Designing a nanobody against a bacterial ABM domain protein

The target is an ABM domain-containing protein from Gammaproteobacteria.

Target sequence: MYGFILHAHTRPERAEAFEQLFRAYVEPSRAEPGCVQYHMLRDAADPSQFIFFEVWASREAFAEHTALPHMRAFSERRMDYLQRDFEIREIEMLSA

Starting nanobody, numbered sequentially along the chain: DVQLVESGGGLVQPGGSLRLSCAASESTFRYRAMAWYRQGPGEQRELVAVIVPKGRIDYADSVKGRFTISRDNAKNMVYLLMSNLRPEDTAVYYCNRDAYGPWGQGTQVTVSS

A model of the two together, with the target as the first chain:
Amino acid sequence: MYGFILHAHTRPERAEAFEQLFRAYVEPSRAEPGCVQYHMLRDAADPSQFIFFEVWASREAFAEHTALPHMRAFSERRMDYLQRDFEIREIEMLSA
Amino acid sequence: DVQLVESGGGLVQPGGSLRLSCAASESTFRYRAMAWYRQGPGEQRELVAVIVPKGRIDYADSVKGRFTISRDNAKNMVYLLMSNLRPEDTAVYYCNRDAYGPWGQGTQVTVSS
Repeated sequence: MYGFILHAHTRPERAEAFEQLFRAYVEPSRAEPGCVQYHMLRDAADPSQFIFFEVWASREAFAEHTALPHMRAFSERRMDYLQRDFEIREIEMLSA
Repeated sequence: DVQLVESGGGLVQPGGSLRLSCAASESTFRYRAMAWYRQGPGEQRELVAVIVPKGRIDYADSVKGRFTISRDNAKNMVYLLMSNLRPEDTAVYYCNRDAYGPWGQGTQVTVSS
């Protein structure tokens, strides 16, 4: 199991575009063979702040996810959406 | 807390070759998708090549047949062997992990005509 919490600090003027883009990725990501959990969240007080809770069957499964064409395309332009780069904190699942 | 350090850039004539290196400072390197990106003058950053942990490789169409990505998990190294270089390959080259990793300063490749 490879799990993490990711914080996306979007530029306020790009927050809606970021949301639309990643809302479209939720179901395809959940359909990937190695996806265990995939949740897109927004800070209740600040609409420019997004949180992703993701659990993958392995680090290799996540590596396959990041290598998909749309993820590579997003990476080329990700700083157009973000004030600063992603902050990622690895987690351990303590409950099923 | 991950550091990626690119090296091996330089000035080369059209048709020449260069080998870029990327040193990673993390123990989970062998489980990461590693990639090379490049950014030419006044252009957007673009993917050049990606290699996943199990060895599957994808290349941008513009470099297929000329560039080779490889990795050495024992040394935490990723390489880009560039052959038959053209002026349009002039760019700063960056290595990256899992598409999310921080961008470093990169290494400049200049192909003079």

Every structure and binding outcome here is a computational estimate, and none has been measured.

What happens when the binder receives Y31R, Y100F and G101S? Its Tyr31 lies against target Arg59 and Glu60, and its Tyr100 against target Leu6, Phe62, Met71, Phe86 and Ile88. Binder Tyr100 and Gly101 both make backbone hydrogen bonds to target Arg78.

Prediction: The mutant ranks far worse than the parent, meaning the best design so far. It cannot be placed reliably on the target, and no single mutation can be blamed.

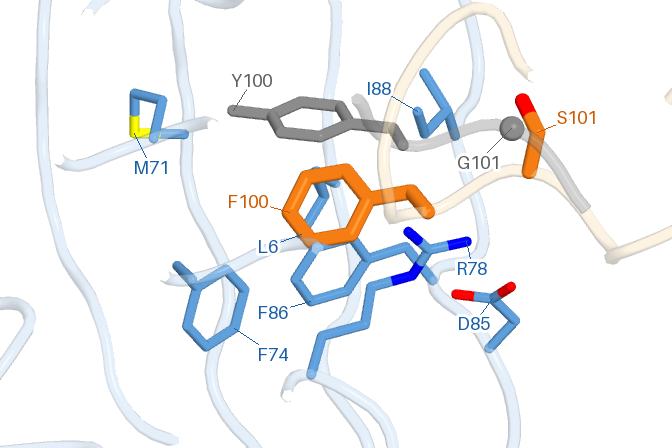
Y100F and G101S laid onto the parent's pose, with old side chains gray, new ones orange and target residues, including Arg78 and Phe86, blue. Throughout, dashed lines are the polar contacts of just the one model drawn; the description keeps to bonds found in a majority of the models.

How do T28D, K54R and G101E fare? Binder Thr28, in CDR1, rests on target Arg59; Lys54, in CDR2, grazes target Glu60; and Gly101, in CDR3, bonds to target Arg78.

Prediction: They are expected to hurt, and the pose is uncertain. Placing acids near target arginines does not appear to be enough.

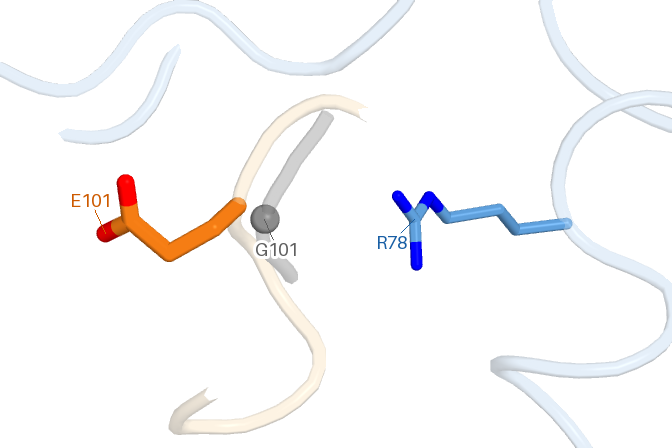
G101E beside target Arg78.

What about Y31V, V52M and R56I? Alongside the Tyr31 contact, these alter two CDR2 residues facing target Glu64: Val52 touches it and Arg56 forms a salt bridge with it.

Prediction: Predicted affinity decreases sharply, and no dependable pose emerges. Losing the ring or the salt bridge could contribute, as could fitting in the longer methionine.

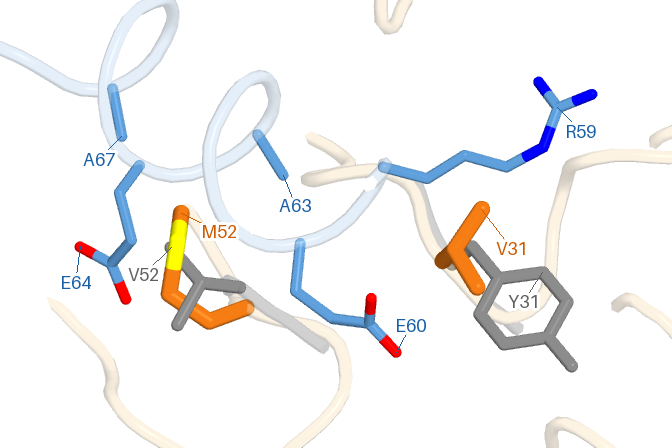
V52M and Y31V laid onto the parent's pose, near target Arg59, Glu60 and Glu64.

What does Y31F do alone? It removes only the hydroxyl from the CDR1 ring lying against target Arg59 and Glu60.

Prediction: The mutation is predicted to be harmless but brings no gain, so the parent stays. Phe31 keeps both contacts, which suggests that the hydroxyl is dispensable.

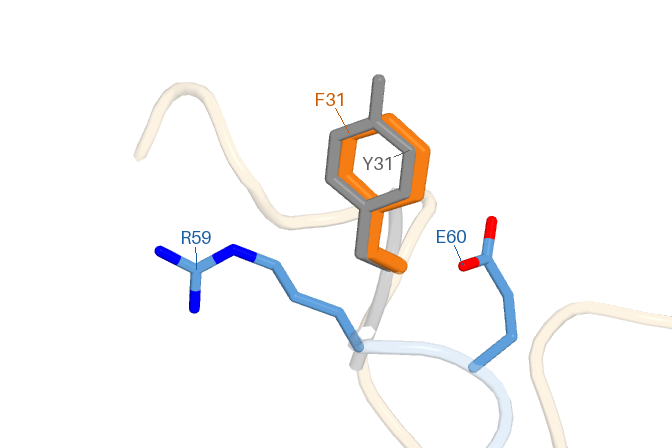
Y31F beside target Arg59 and Glu60.

How does the binder respond to T28V, A99D and P102E? Its Thr28 meets target Arg59, and its Pro102 brushes target Arg78 and Asp85. Its Ala99 touches target Thr66 and makes backbone hydrogen bonds to target Ser75 and Arg78.

Prediction: The combination is predicted to weaken binding greatly. Without a trustworthy pose the cause is unclear, though burying a charge at position 99 may be costly.

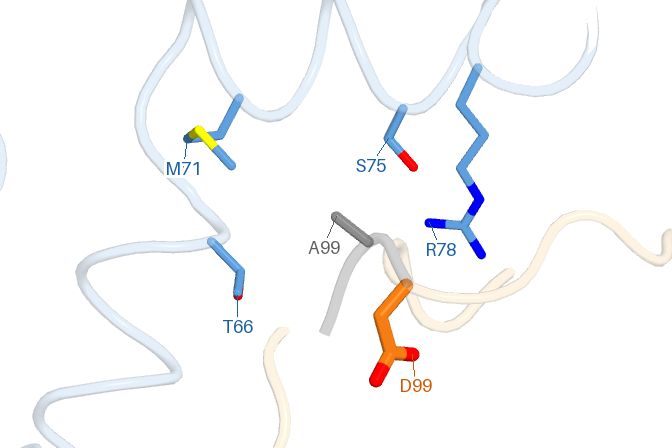
A99D among target Thr66, Met71, Ser75 and Arg78.

What follows from D58N, D98Q and Y100G? Binder Asp58 forms a salt bridge with target Arg72, Asp98 sits against target Phe62 and Thr66, and Tyr100 covers the target's hydrophobic patch around Phe62 and Ile88.

Prediction: This mutant ranks far worse and has no clear placement. Glycine leaves nothing to cover the patch, and asparagine cannot form a salt bridge, so either loss might matter.

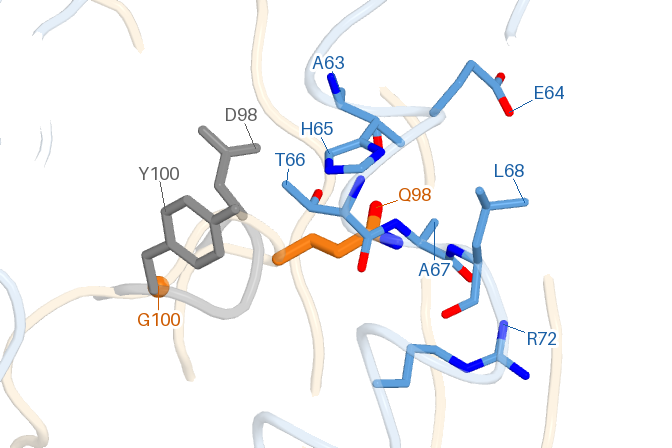
Y100G and D98Q laid onto the parent's pose, near target Thr66, Ala67 and Arg72.

What if Y31F is joined by R56K and Y100I? The old binder residues contact, respectively, target Arg59 and Glu60, target Glu64 through a salt bridge, and the hydrophobic patch.

Prediction: Predicted affinity increases, and all three mutations pass into the new parent. Binder Phe31 keeps its contacts, while Lys56 has no steady partner. Ile100 touches target Phe62, Phe86 and Ile88 and retains the backbone bond to target Arg78.

Elsewhere, binder Pro102 settles against target Asp85, and Trp103 gains contact with target Met79 and a backbone bond to Asp85. Binder Val52 leaves target Glu64, and Ala99 loses its bond to target Arg78. The compact isoleucine may let CDR3 seat differently, although its effect is not separated from that of R56K.

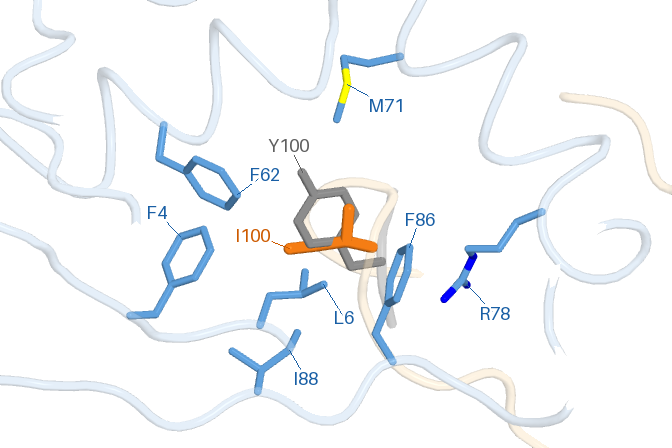
Y100I among target Phe62, Arg78, Phe86 and Ile88.

How do R32Y, A99Q and I100F affect this parent? Binder Arg32 lies near the like charge of target Arg59 but forms a salt bridge with target Glu90. Binder Ala99 contacts target Thr66 and Ser75, and Ile100 occupies the patch.

Prediction: They are expected to hurt badly, leaving the pose unresolved. Two larger neighbors might crowd CDR3, and tyrosine cannot keep the salt bridge.

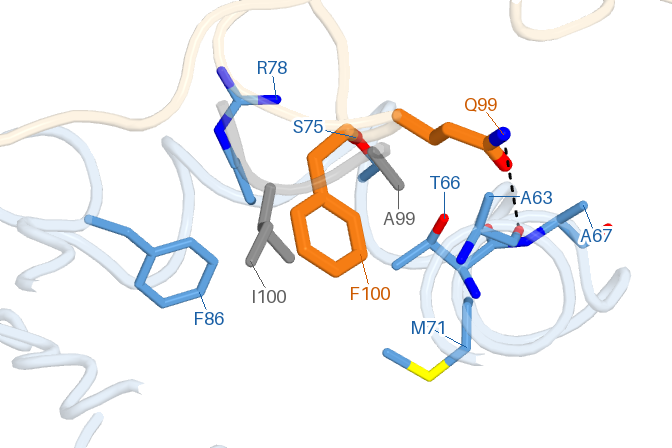
I100F and A99Q near target Thr66, Met71 and Phe86.

What is the effect of I100R alone? The binder's isoleucine lies against target Phe62, Phe86 and Ile88.

Prediction: Predicted affinity decreases steeply. No reliable pose is found, but a long, charged side chain is probably a poor match for this nonpolar surface.

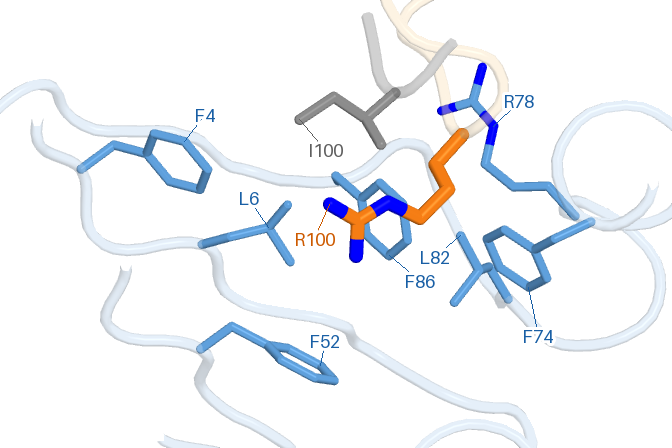
I100R laid onto the parent's pose, near target Phe4, Leu6, Arg78 and Phe86.

And A99L alone? It enlarges the binder residue that touches target Thr66 and makes a backbone bond to target Ser75.

Prediction: Leucine is predicted to be very harmful, and its contacts cannot be assigned. Its shape may fit poorly in this parent, which need not hold for every larger residue or every setting.

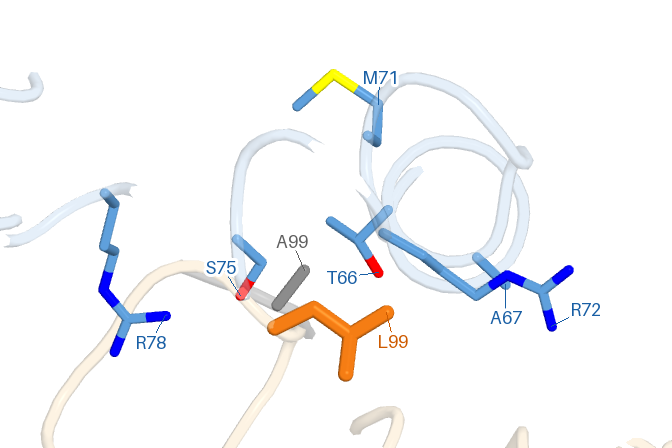
A99L among target Thr66, Met71, Arg72 and Ser75.

Where do F31K, P53M and A99Y lead? Binder Phe31 leans on target Arg59 and Glu60, Pro53 on target Glu60 and Ala63, and Ala99 on target Thr66.

Prediction: The mutant ranks far worse, with no settled arrangement. A lost ring, a more flexible CDR2 and a bulky tyrosine are all plausible causes.

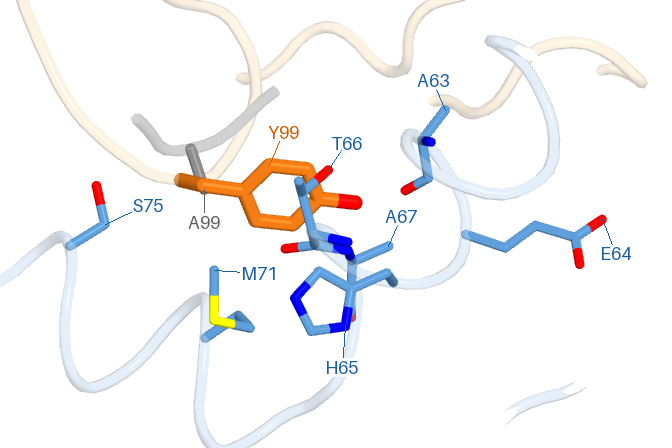
A99Y laid onto the parent's pose, near target Thr66, Met71 and Ser75.

What does D98I do? It replaces the binder's acid against target Phe62 and Thr66 with a branched hydrocarbon.

Prediction: It is predicted to weaken binding severely, and the pose becomes doubtful. Despite the target's nearby aromatic ring, aspartate's polarity or its influence on loop shape seems to matter.

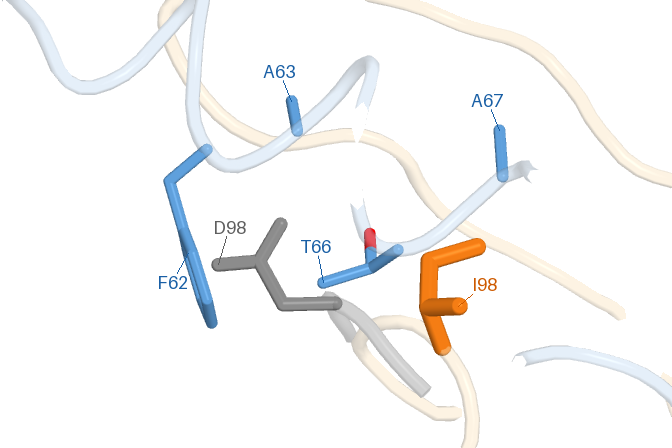
D98I laid onto the parent's pose, beside target Phe62, Ala63 and Thr66.

How about A33S, A99G and I100F? Binder Ala33 touches target Ala63, Ala99 touches target Thr66, and Ile100 sits on the hydrophobic patch.

Prediction: Together they are expected to hurt greatly, and no credible pose results. Every mutant carrying Phe100 has ranked poorly, but always with other mutations. Here glycine could also loosen CDR3.

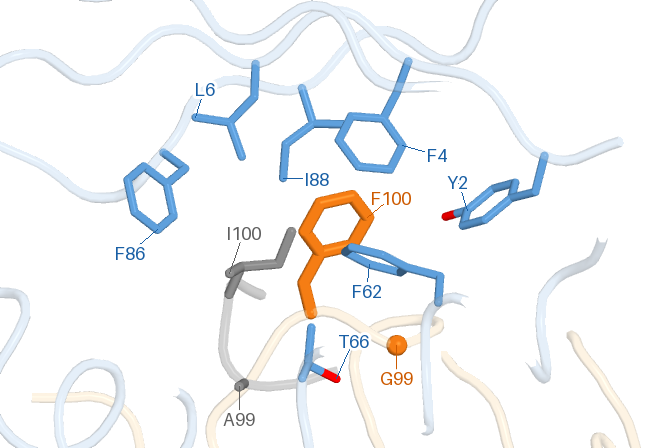
I100F and A99G near target Phe62, Thr66, Phe86 and Ile88.

What comes of F31L, K54I and G101R? Binder Phe31 contacts target Arg59 and Glu60, Lys54 now skims target Glu64, and Gly101 has its backbone bond to target Arg78.

Prediction: Predicted affinity decreases markedly. The placement is uncertain, so repulsion between the new arginine and target Arg78 is only one possibility.

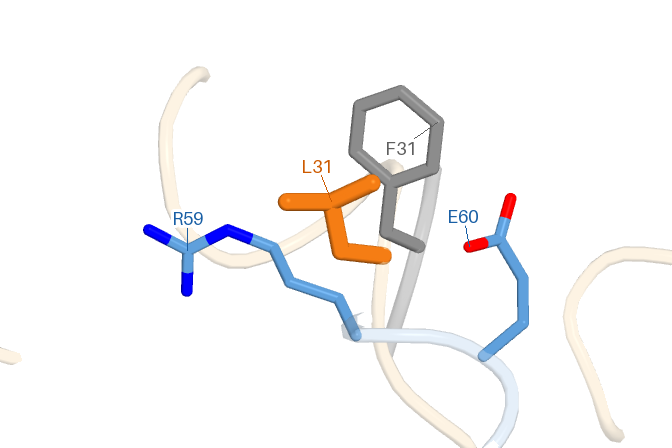
F31L laid onto the parent's pose, beside target Arg59 and Glu60.

What does K54R do by itself? It keeps the positive charge of a binder residue that only just reaches target Glu64.

Prediction: The mutant ranks about the same and is not kept. Arg54 makes no lasting target contact, as might be expected at the edge of an interface.

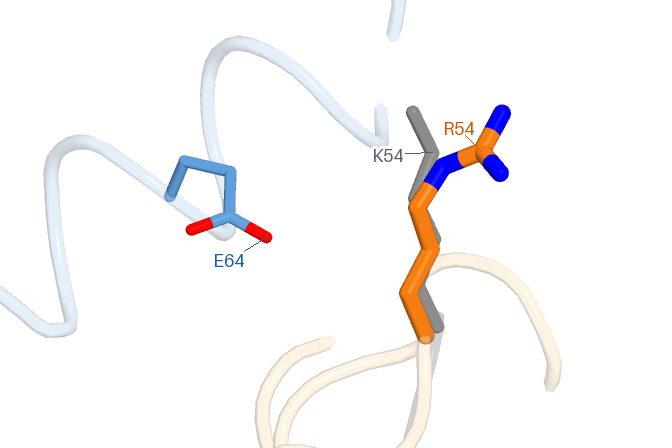
K54R near target Glu64.

How do A33G, D58E and A99I fare together? Binder Ala33 rests on target Ala63, Asp58 pairs with target Arg72, and Ala99 contacts target Thr66 and Ser75.

Prediction: They are expected to help, and this mutant becomes the parent. Binder Gly33 hardly reaches target Ala63, Glu58 keeps the salt bridge, and Ile99 adds target Arg72 to the alanine's contacts. Binder Tyr37 gains a hydrogen bond to that arginine's backbone, and Asp98 trades its packing against target Thr66 for a backbone bond. Binder Arg32 loses target Glu90, and Ile100 loses target Ile88.

The contrast with A99L may arise because isoleucine branches closer to the backbone, or because the accompanying glycine makes room. None of the three mutations can be credited alone.

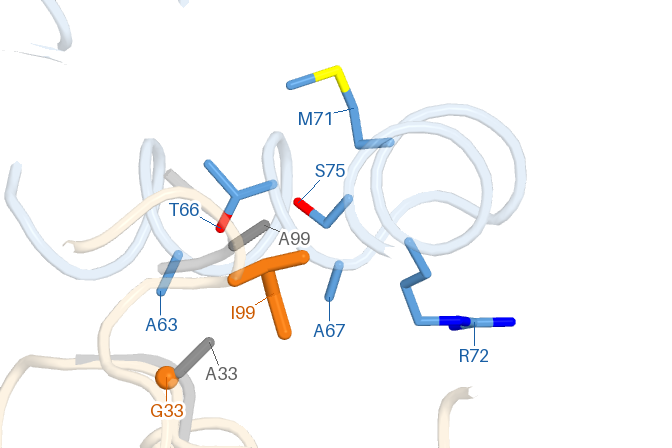
A99I and A33G near target Ala63, Thr66, Arg72 and Ser75.

What happens with N96D? Binder Asn96, at the start of CDR3, makes only glancing contact with target Arg78.

Prediction: The mutation is predicted to strengthen binding and is carried forward. Asp96 forms salt bridges with target Arg72 and Arg78 and a hydrogen bond to target Ser75. The likely benefit is a negative charge between two positive ones, with almost no change in size.

Elsewhere, binder Arg32 gains a hydrogen bond to target Tyr2, and Asp98 exchanges its backbone bond to target Thr66 for packing and another hydrogen bond. Binder Ile99 loses its bond to target Ser75, and Ile100 its contact with target Phe86.

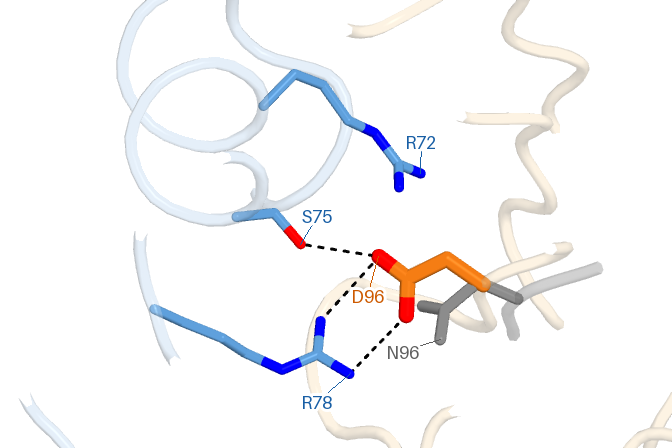
N96D among target Arg72, Ser75 and Arg78.

What does G33N bring? Binder Gly33 lies just within reach of target Ala63 and Arg72.

Prediction: The mutant ranks far worse. Asn33 sits against target Ala63 and hydrogen-bonds to its backbone and to target Thr66, while binder Pro53 loses target Glu60. These contacts do not explain so large a drop, a reminder that added bonds need not improve a design.

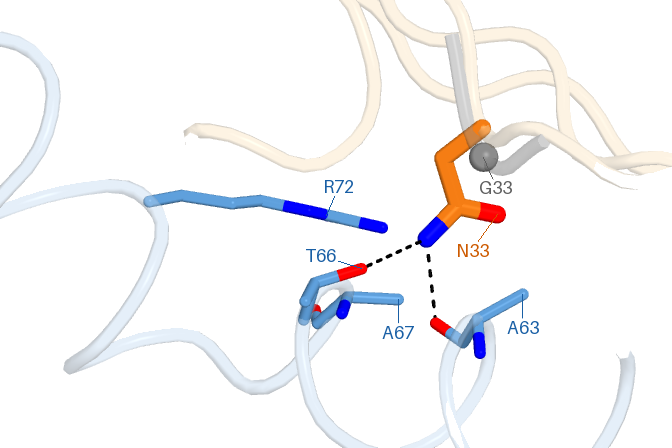
G33N beside target Ala63, Thr66 and Ala67.

What about R32F, G33W and K54I? Binder Arg32 hydrogen-bonds to target Tyr2, Gly33 grazes target Ala63 and Arg72, and Lys54 lightly touches target Glu60.

Prediction: The set is predicted to be very harmful and yields no convincing pose. Tryptophan may be too large for position 33, though the other mutations could contribute.

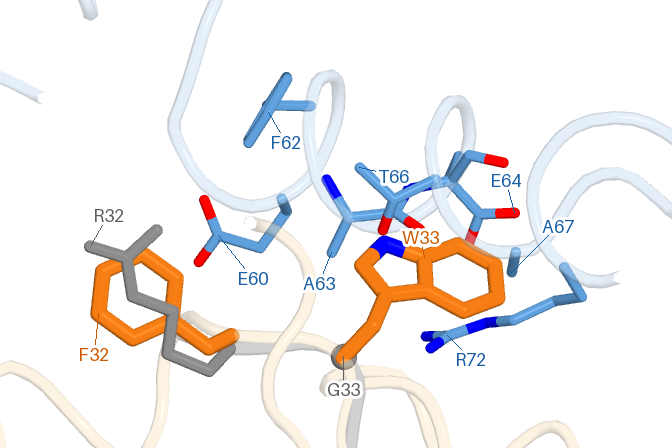
G33W and R32F laid onto the parent's pose, near target Ala63, Thr66 and Arg72.

The best design carries Y31F, A33G, R56K, D58E, N96D, A99I and Y100I. It ranks far better than the starting nanobody, and its interface is predicted with confidence.

Final sequence: DVQLVESGGGLVQPGGSLRLSCAASESTFRFRGMAWYRQGPGEQRELVAVIVPKGKIEYADSVKGRFTISRDNAKNMVYLLMSNLRPEDTAVYYCDRDIIGPWGQGTQVTVSS

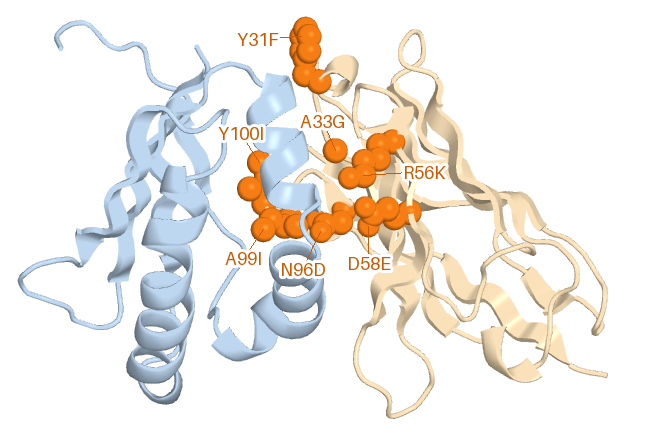
The final complex, with the target pale blue, the binder pale orange and side chains that differ from the start as orange spheres.

Against this target, the predictions favor a CDR3 that combines acids with compact hydrophobic residues. Binder Asp96, the only gain traced to a single mutation, pairs with target Arg72 and Arg78, while Glu58 in CDR2 also engages Arg72. Binder Asp98 supplies a polar partner for target Thr66. Isoleucine suits position 99, against target Thr66, Met71, Arg72 and Ser75, at least alongside binder Gly33 and Glu58. It also suits position 100, against target Phe62 and Ile88.

Around this core, the favored binder keeps an aromatic ring at 31 against target Arg59 and Glu60, a very small residue at 33, and Pro53 against target Glu60 and Ala63. Its framework residues Tyr37, Leu47 and Trp103, never mutated, line the target's helical stretch from Arg72 to Met79. A salt bridge from binder position 56 appears unnecessary.

The predictions argue most directly against arginine at 100, leucine at 99, isoleucine at 98 and asparagine at 33, each very unfavorable alone. Phenylalanine at 100 and replacements for Gly101 also deserve caution, although that evidence comes only from combined mutations.